# Editing a minibinder against a Bacillaceae tetratricopeptide repeat protein

Target, a tetratricopeptide repeat protein or one domain of it: MTLEEESLLALKEKRYEEALAKLDQLLGYGVQNHEVMIGKLMCLMELNRYKEAQDFCESLLIHKDEHYYHYVHIYLTILFQTSQYQLLMNQVEQELESDLVPAEMKNSSSKLI

Starting binder, 78 residues: MKELTEEERRRNIAEVFIKALGSLLAEPEKTPDPNEVVEAFKEKGVDDDELAEAMVDFFKAIAEELKARKGYRRLLKL

Modelled complex:
């Protein structure tokens, strides 16, 4: 069974510390895909390690890649669960203002059509 | 009618936004329903039609992007 398969099995069985250790090994090997990133965030949140989850999620948001809104959703959830409502609302307002430019122009919906 | 504190207002707006974004990401083929956002705000005591409209416009724009990219649905099954 591959390390990726082992990490997913550990996640399915809610063995979050084991899953996190395997996901960190994958990141260390350079396996930095969306599923690994989401899996690590899930483990940190389920283990109540919210400061680490927040810091990691913020590092993912910088890239504004095709998974950006998945990371935004997780980020806002972390802020909600830690009662950081001012910071949360600042992020929401930023997202709403940016959709006039980045959502229509940066992703170039014409490129996707 | 009870008035919300600023923190209660922020919490309630955040809850609506997070829920709507999560639902959209899980099932992007569904058209966002403006009435659901407006009703969620009313239920939570948030009286801000401008904000509700901005959220709906934002979610509609994201929904169109996600519908054009069928691969995103697989990522949401986690």
């Amino acid at each position: 069974m591959t390390l990726e398969e082992e990490s997913l099995l550990a996640l399915k069985e809610k063995r979050y510390e084991e899953a996190l250790a395997k996901l960190d090994q994958l990141l260390g090997y350079g396996v930095q895909n969306h599923e690994v990133m989401i899996g690590k965030l899930m483990c940190l949140m389920e283990l109540n390690r919210y400061k680490e989850a927040q810091d990691f999620c913020e590092s993912l948001l910088i890239h504004k890649d095709e998974h950006y809104y998945h990371y935004v959703h997780i980020y806002l959830t972390i802020l909600f669960q830690t009662s950081q409502y001012q910071l949360l609302m600042n992020q929401v307002e930023q997202e709403l203002e940016s959709d006039l430019v980045p959502a229509e122009m940066k992703n170039s919906s014409s490129k996707l059509i | 009618m009870k008035e919300l504190t600023e923190e209660e207002r922020r919490r309630n707006i955040a809850e609506v936004f997070i829920k709507a974004l999560g639902s959209l990401l899980a099932e992007p083929e569904k058209t966002p329903d403006p009435n659901e956002v407006v009703e969620a705000f009313k239920e939570k005591g948030v009286d801000d039609d401008e904000l509700a409209e901005a959220m709906v416009d934002f979610f509609k724009a994201i929904a169109e992007e996600l519908k054009a990219r069928k691969g995103y649905r697989r990522l949401l099954k986690l």

The site is mostly helical. It combines the target's aromatic Y69, F80 and Y85, its aliphatic L76, L88, M89, V92 and L96, and polar residues such as H73, Q86 and E95. The binder meets it chiefly through helices 1 and 3. All structures and binding outcomes here are computed, not measured.

## Trial 1: I18Y

The binder's I18, in helix 1, packs against target L76 and F80, and its backbone hydrogen-bonds to target H73. With I18Y, the complex is predicted to be far more loosely bound. No reliable pose emerges, suggesting that a long, rigid ring cannot fit where isoleucine does.

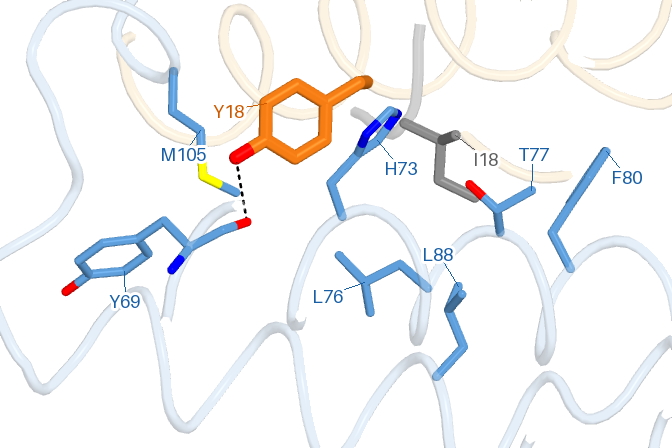
I18Y near target H73, L76 and F80, with the old side chain gray, the new one orange and target residues blue. The close-ups each come from a single predicted structure, whose polar contacts are dashed; the description keeps to bonds found in a majority of the models.

## Trial 2: R11F and M55W

The binder's R11 lies against target F80 and Y85, and its M55, in helix 3, against target L96. For R11F with M55W, predicted binding deteriorates sharply relative to the running best. The binder cannot be placed with confidence. Both edits swap flexible chains for rigid rings, and either could be responsible.

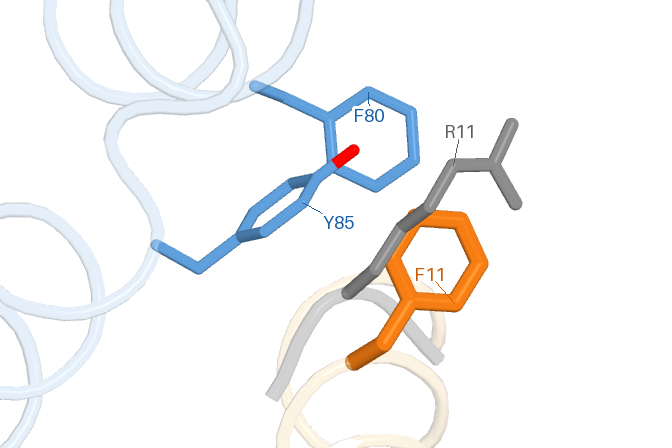
R11F with target F80 and Y85.

## Trial 3: F58N

The binder's F58, in helix 3, contacts target Y69, E95, L96 and D99. Consider F58N, which greatly worsens modelled binding. Asparagine keeps L96 and hydrogen-bonds to the E95 backbone but loses Y69 and D99, while binder E7 and R10 lose packing at the far end of the site. The new bond apparently cannot replace the ring's broad surface.

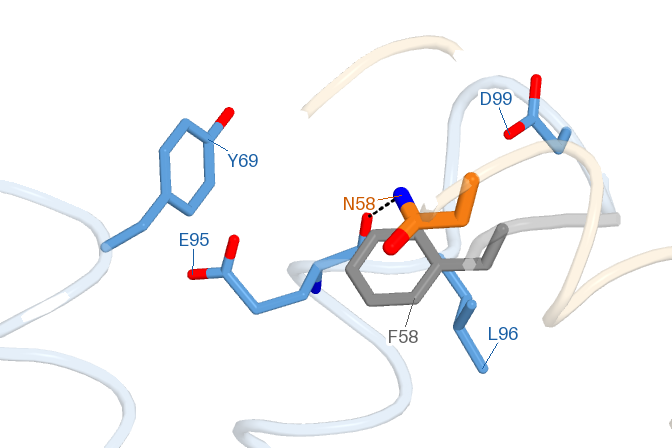
F58N with target Y69, E95, L96 and D99.

## Trial 4: L51I

The binder's L51, in helix 3, only grazes target L96. With L51I, the modelled complex seems much more loosely bound, and its pose is uncertain. So marginal a contact does not explain this; branching closer to the backbone may disturb the binder's own packing.

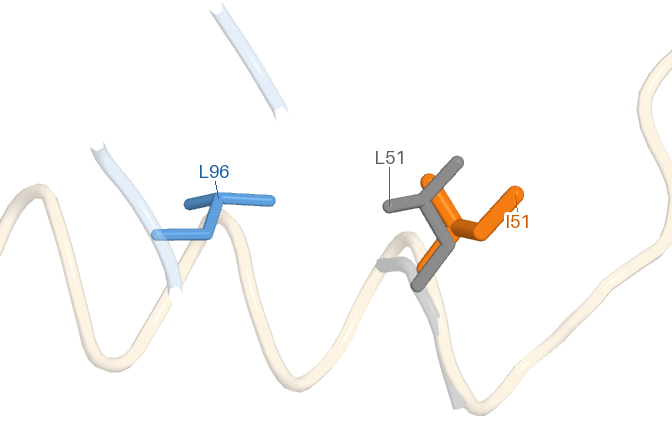
L51I, laid onto the earlier pose, with target L96.

## Trial 5: R11T and A68Y

Binder R11 rests on target F80 and Y85, while binder A68, in helix 3, has no lasting target contact. After R11T and A68Y, predicted binding deteriorates markedly. The pose shifts, T11 keeps only Y85, and Y68 finds no steady partner. Binder R10 also loses target Y85 and Q86. Threonine may be too short, though the edits are not separated.

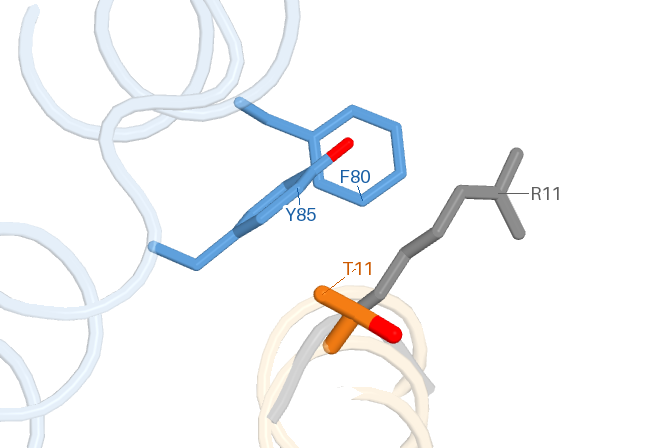
R11T with target F80 and Y85.

## Trial 6: I62V

The binder's I62, in helix 3, packs against target Y69. Consider I62V, which improves predicted binding and is carried forward. Valine keeps the same partner, so the contacts do not explain the gain. A smaller nonpolar group may simply sit more comfortably beside the ring.

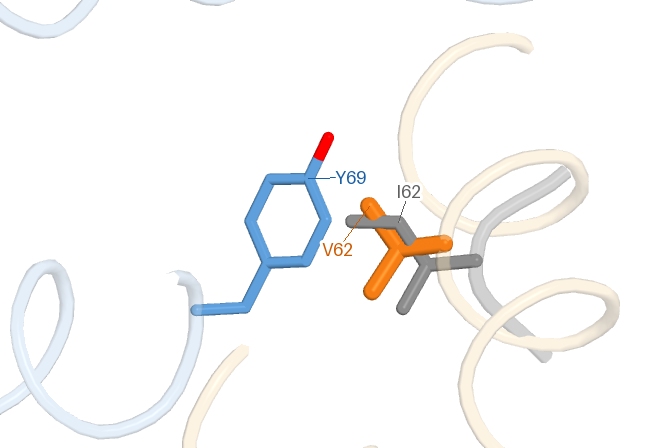
I62V with target Y69.

## Trial 7: R10Q and F58Y

Binder R10, in helix 1, packs on target Y85, Q86 and M89 and hydrogen-bonds to Q86. Binder F58 now touches target Y69, E95 and L96. With R10Q and F58Y, the modelled complex seems more tightly bound, and both edits join I62V in the running best.

The pose shifts. Q10 no longer packs on Q86 but keeps the hydrogen bond, along with Y85 and M89. Y58 retains the ring's contacts and adds a hydrogen bond to E95. A hydroxyl plausibly suits this border between nonpolar and acidic surface, but neither edit can be credited alone.

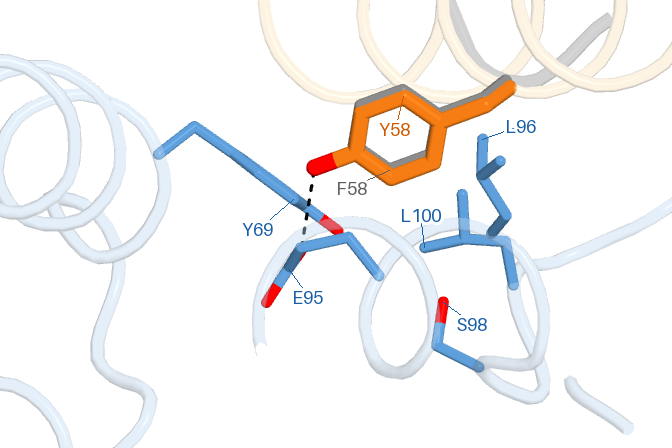
F58Y with target Y69, E95 and L96.

## Trial 8: F17E

The binder's F17, in helix 1, packs against target L76 and V92. For F17E, predicted binding falls far below the running best. In a different pose, glutamate keeps L76, leaves V92, and both touches and hydrogen-bonds to target H73. A charge is probably a poor match for the nonpolar patch.

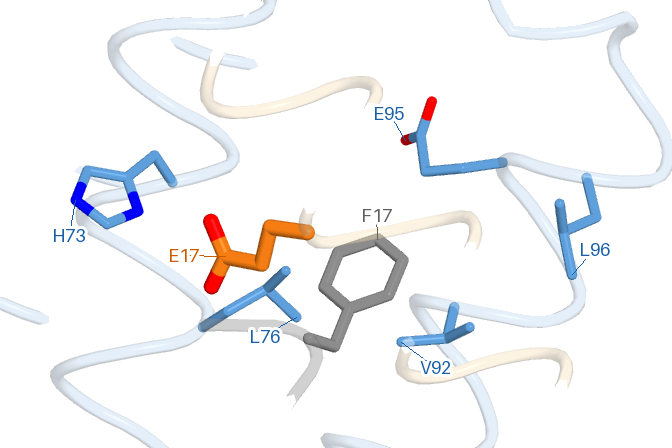
F17E with target H73, L76 and V92.

## Trial 9: G22N

The binder's G22, in helix 1, just brushes target H73. Consider G22N, which leaves predicted binding about the same and is not kept. Asparagine packs on H73, and binder L21 gains target V72. However, binder I18 loses its backbone bond to H73 and binder Y58 loses target Y69, so gains and losses may cancel.

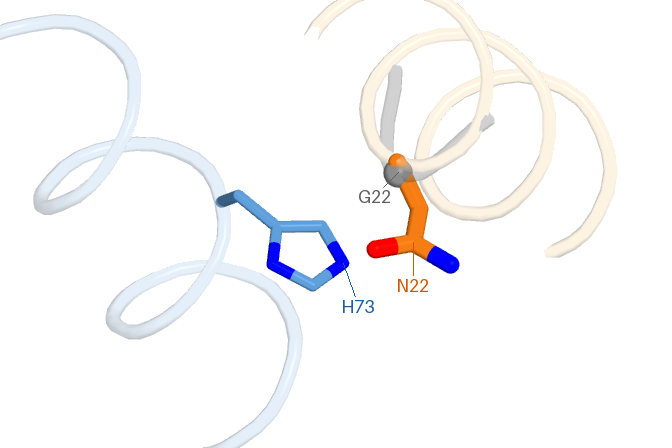
G22N with target H73.

## Trial 10: F17R

Binder F17 again starts against target L76 and V92. With F17R, the complex is predicted to be far more loosely bound, and no dependable pose results. Both charges now fare badly here, which points to a need for nonpolar surface.

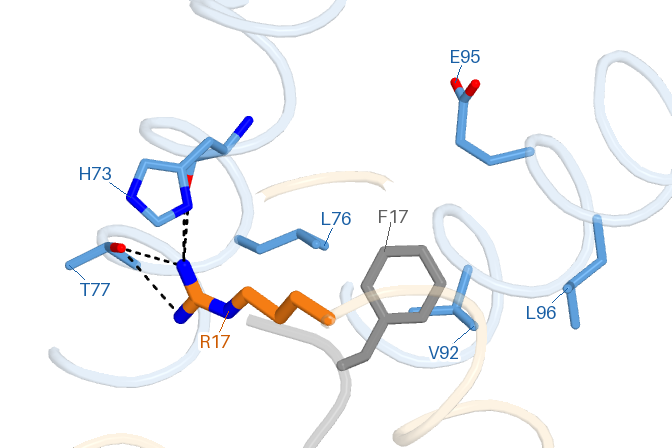
F17R with target H73, L76 and V92.

## Trial 11: E65L and A68E

In helix 3, binder E65 skims target Y69 and binder A68 makes no steady contact. After E65L and A68E, predicted binding persists essentially unchanged, and neither is retained. L65 packs on target Y69 and L100, while E68 stays unengaged. Packing at this edge may add little.

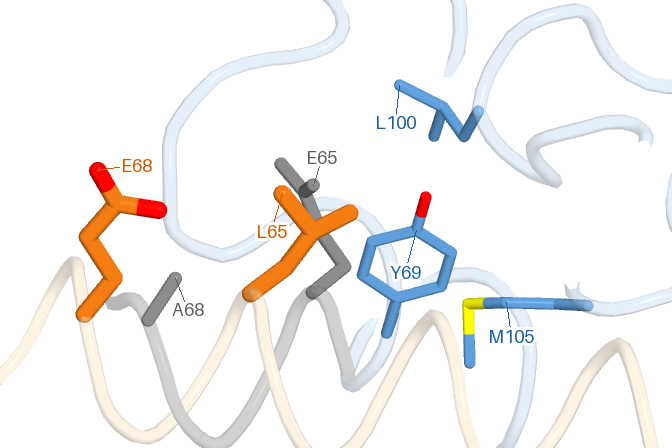
E65L and A68E with target Y69 and L100.

## Trial 12: L25I and L75V

Binder L25, in helix 1, meets target Y69, H70 and H73; binder L75, in a loop, has no steady partner in the running best. Consider L25I with L75V, which roughly preserves modelled binding and is set aside. I25 keeps the same partners, V75 stays free, and binder L21 gains target V72. Position 25 appears to accept either isomer.

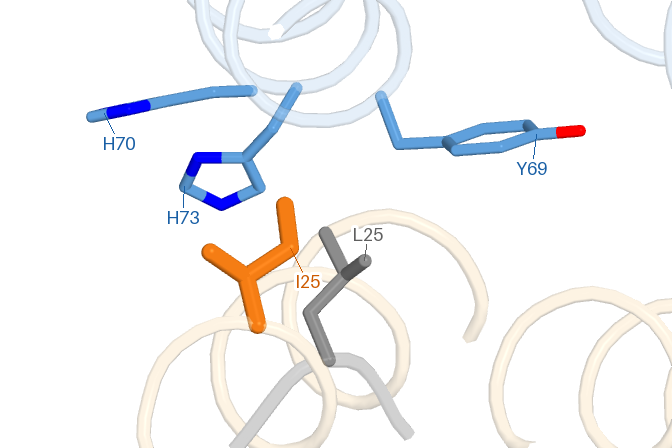
L25I with target Y69, H70 and H73.

## Trial 13: E65Y

The binder's E65 makes only glancing contact with target Y69. With E65Y, the modelled complex seems about as tightly bound, so the running best stands. Tyrosine packs on target Y69, V101 and P102, and binder R69 gains a salt bridge to target E66. As with leucine, extra contact at this rim seems to count for little.

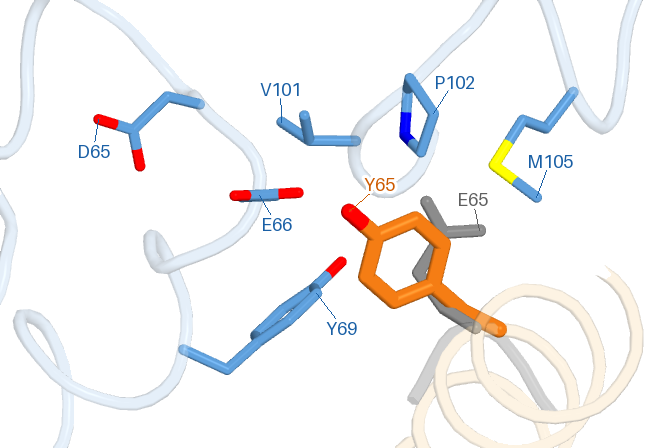
E65Y with target E66, Y69, V101 and P102.

## Trial 14: F17L

Binder F17 spans target L76 and V92. For F17L, predicted binding deteriorates, though less than with either charged residue. Leucine keeps both partners. Nonpolar character thus seems to supply part of what is needed, and the larger, flat ring probably fills the space better.

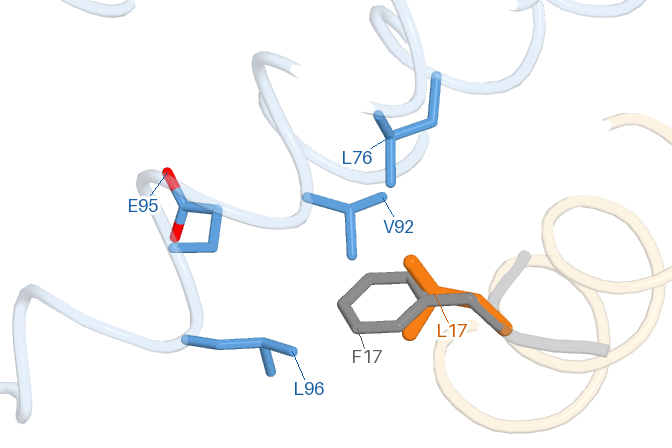
F17L with target L76 and V92.

## Trial 15: Q10L and Y58A

Binder Q10 packs on target Y85 and M89 and hydrogen-bonds to Q86. Binder Y58 packs on target Y69, E95 and L96 and hydrogen-bonds to E95. Consider Q10L with Y58A, which greatly worsens predicted binding. The pose shifts and both bonds vanish. L10 touches Q86 and M89, while A58 scarcely reaches L96. Losing the ring is a likely cause, given F58N, but Q10L may contribute.

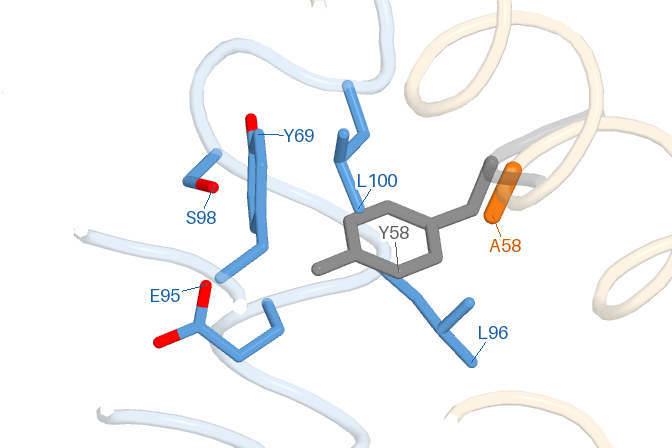
Y58A with target Y69, E95 and L96.

## Trial 16: L78Y

The binder's terminal L78 has no persistent target contact in the running best. With L78Y, the modelled complex seems about equally well bound, and the edit is not adopted. Tyrosine hydrogen-bonds to target E46, but a bond from a probably mobile tail may be worth little.

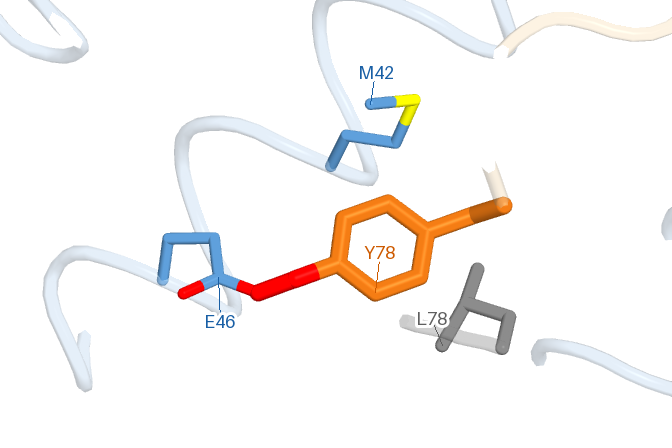
L78Y with target M42 and E46, the old binder laid onto the new pose.

## Trial 17: I13Y and L51F

Binder I13, in helix 1, packs on target M89, and binder L51 lightly touches target L96. After I13Y and L51F, predicted binding deteriorates. Y13 keeps M89, and F51 reaches target M89, V92 and L96. The added contacts do not explain the decline; either ring may crowd the interface or the binder's core.

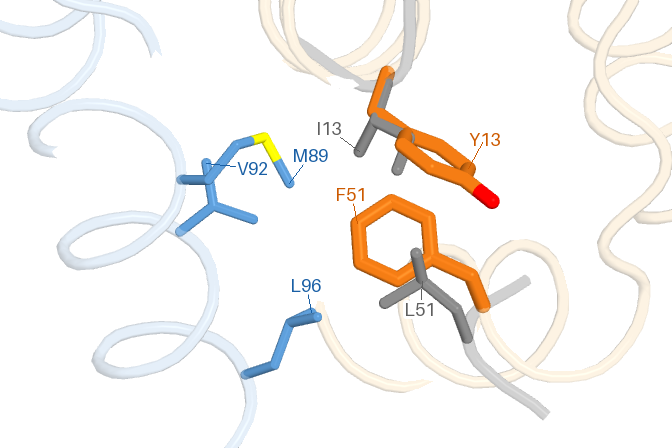
I13Y and L51F with target M89, V92 and L96.

## The final design

The overall best carries R10Q, F58Y and I62V. It is predicted to bind far better than the start, with a confidently modelled interface.

Final binder: MKELTEEERQRNIAEVFIKALGSLLAEPEKTPDPNEVVEAFKEKGVDDDELAEAMVDYFKAVAEELKARKGYRRLLKL

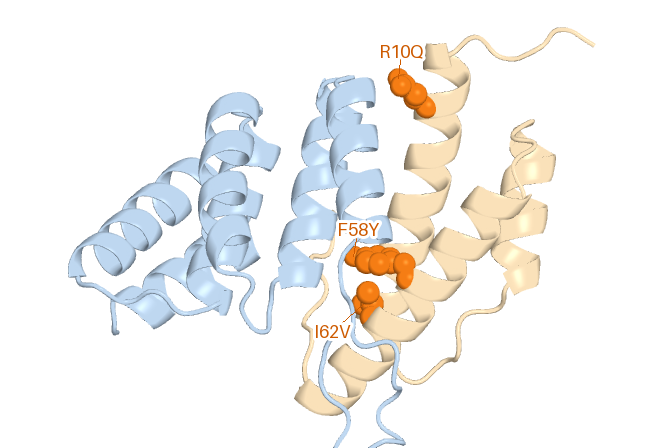
The final complex, target pale blue and binder pale orange, with side chains that differ from the start as orange spheres.

## What this target wants

The predictions favor a closely fitted nonpolar center, with binder F17 on target L76 and V92 and binder I18 on target L76 and F80. They also favor an aromatic ring at binder position 58, against target Y69, E95 and L96, and the compact V62 against target Y69. Tyrosine at 58, bonding to target E95, is favored in combination with glutamine at 10, bonding to target Q86.

The computed outcomes argue against charge or a smaller side chain at binder position 17, tyrosine at 18, small residues at 58 and isoleucine at 51. They also suggest keeping binder R11, I13 and M55, although these change only in paired edits. The edits at binder positions 22, 25, 65, 75 and 78 are tolerated, but bring no predicted gain even where they add contacts.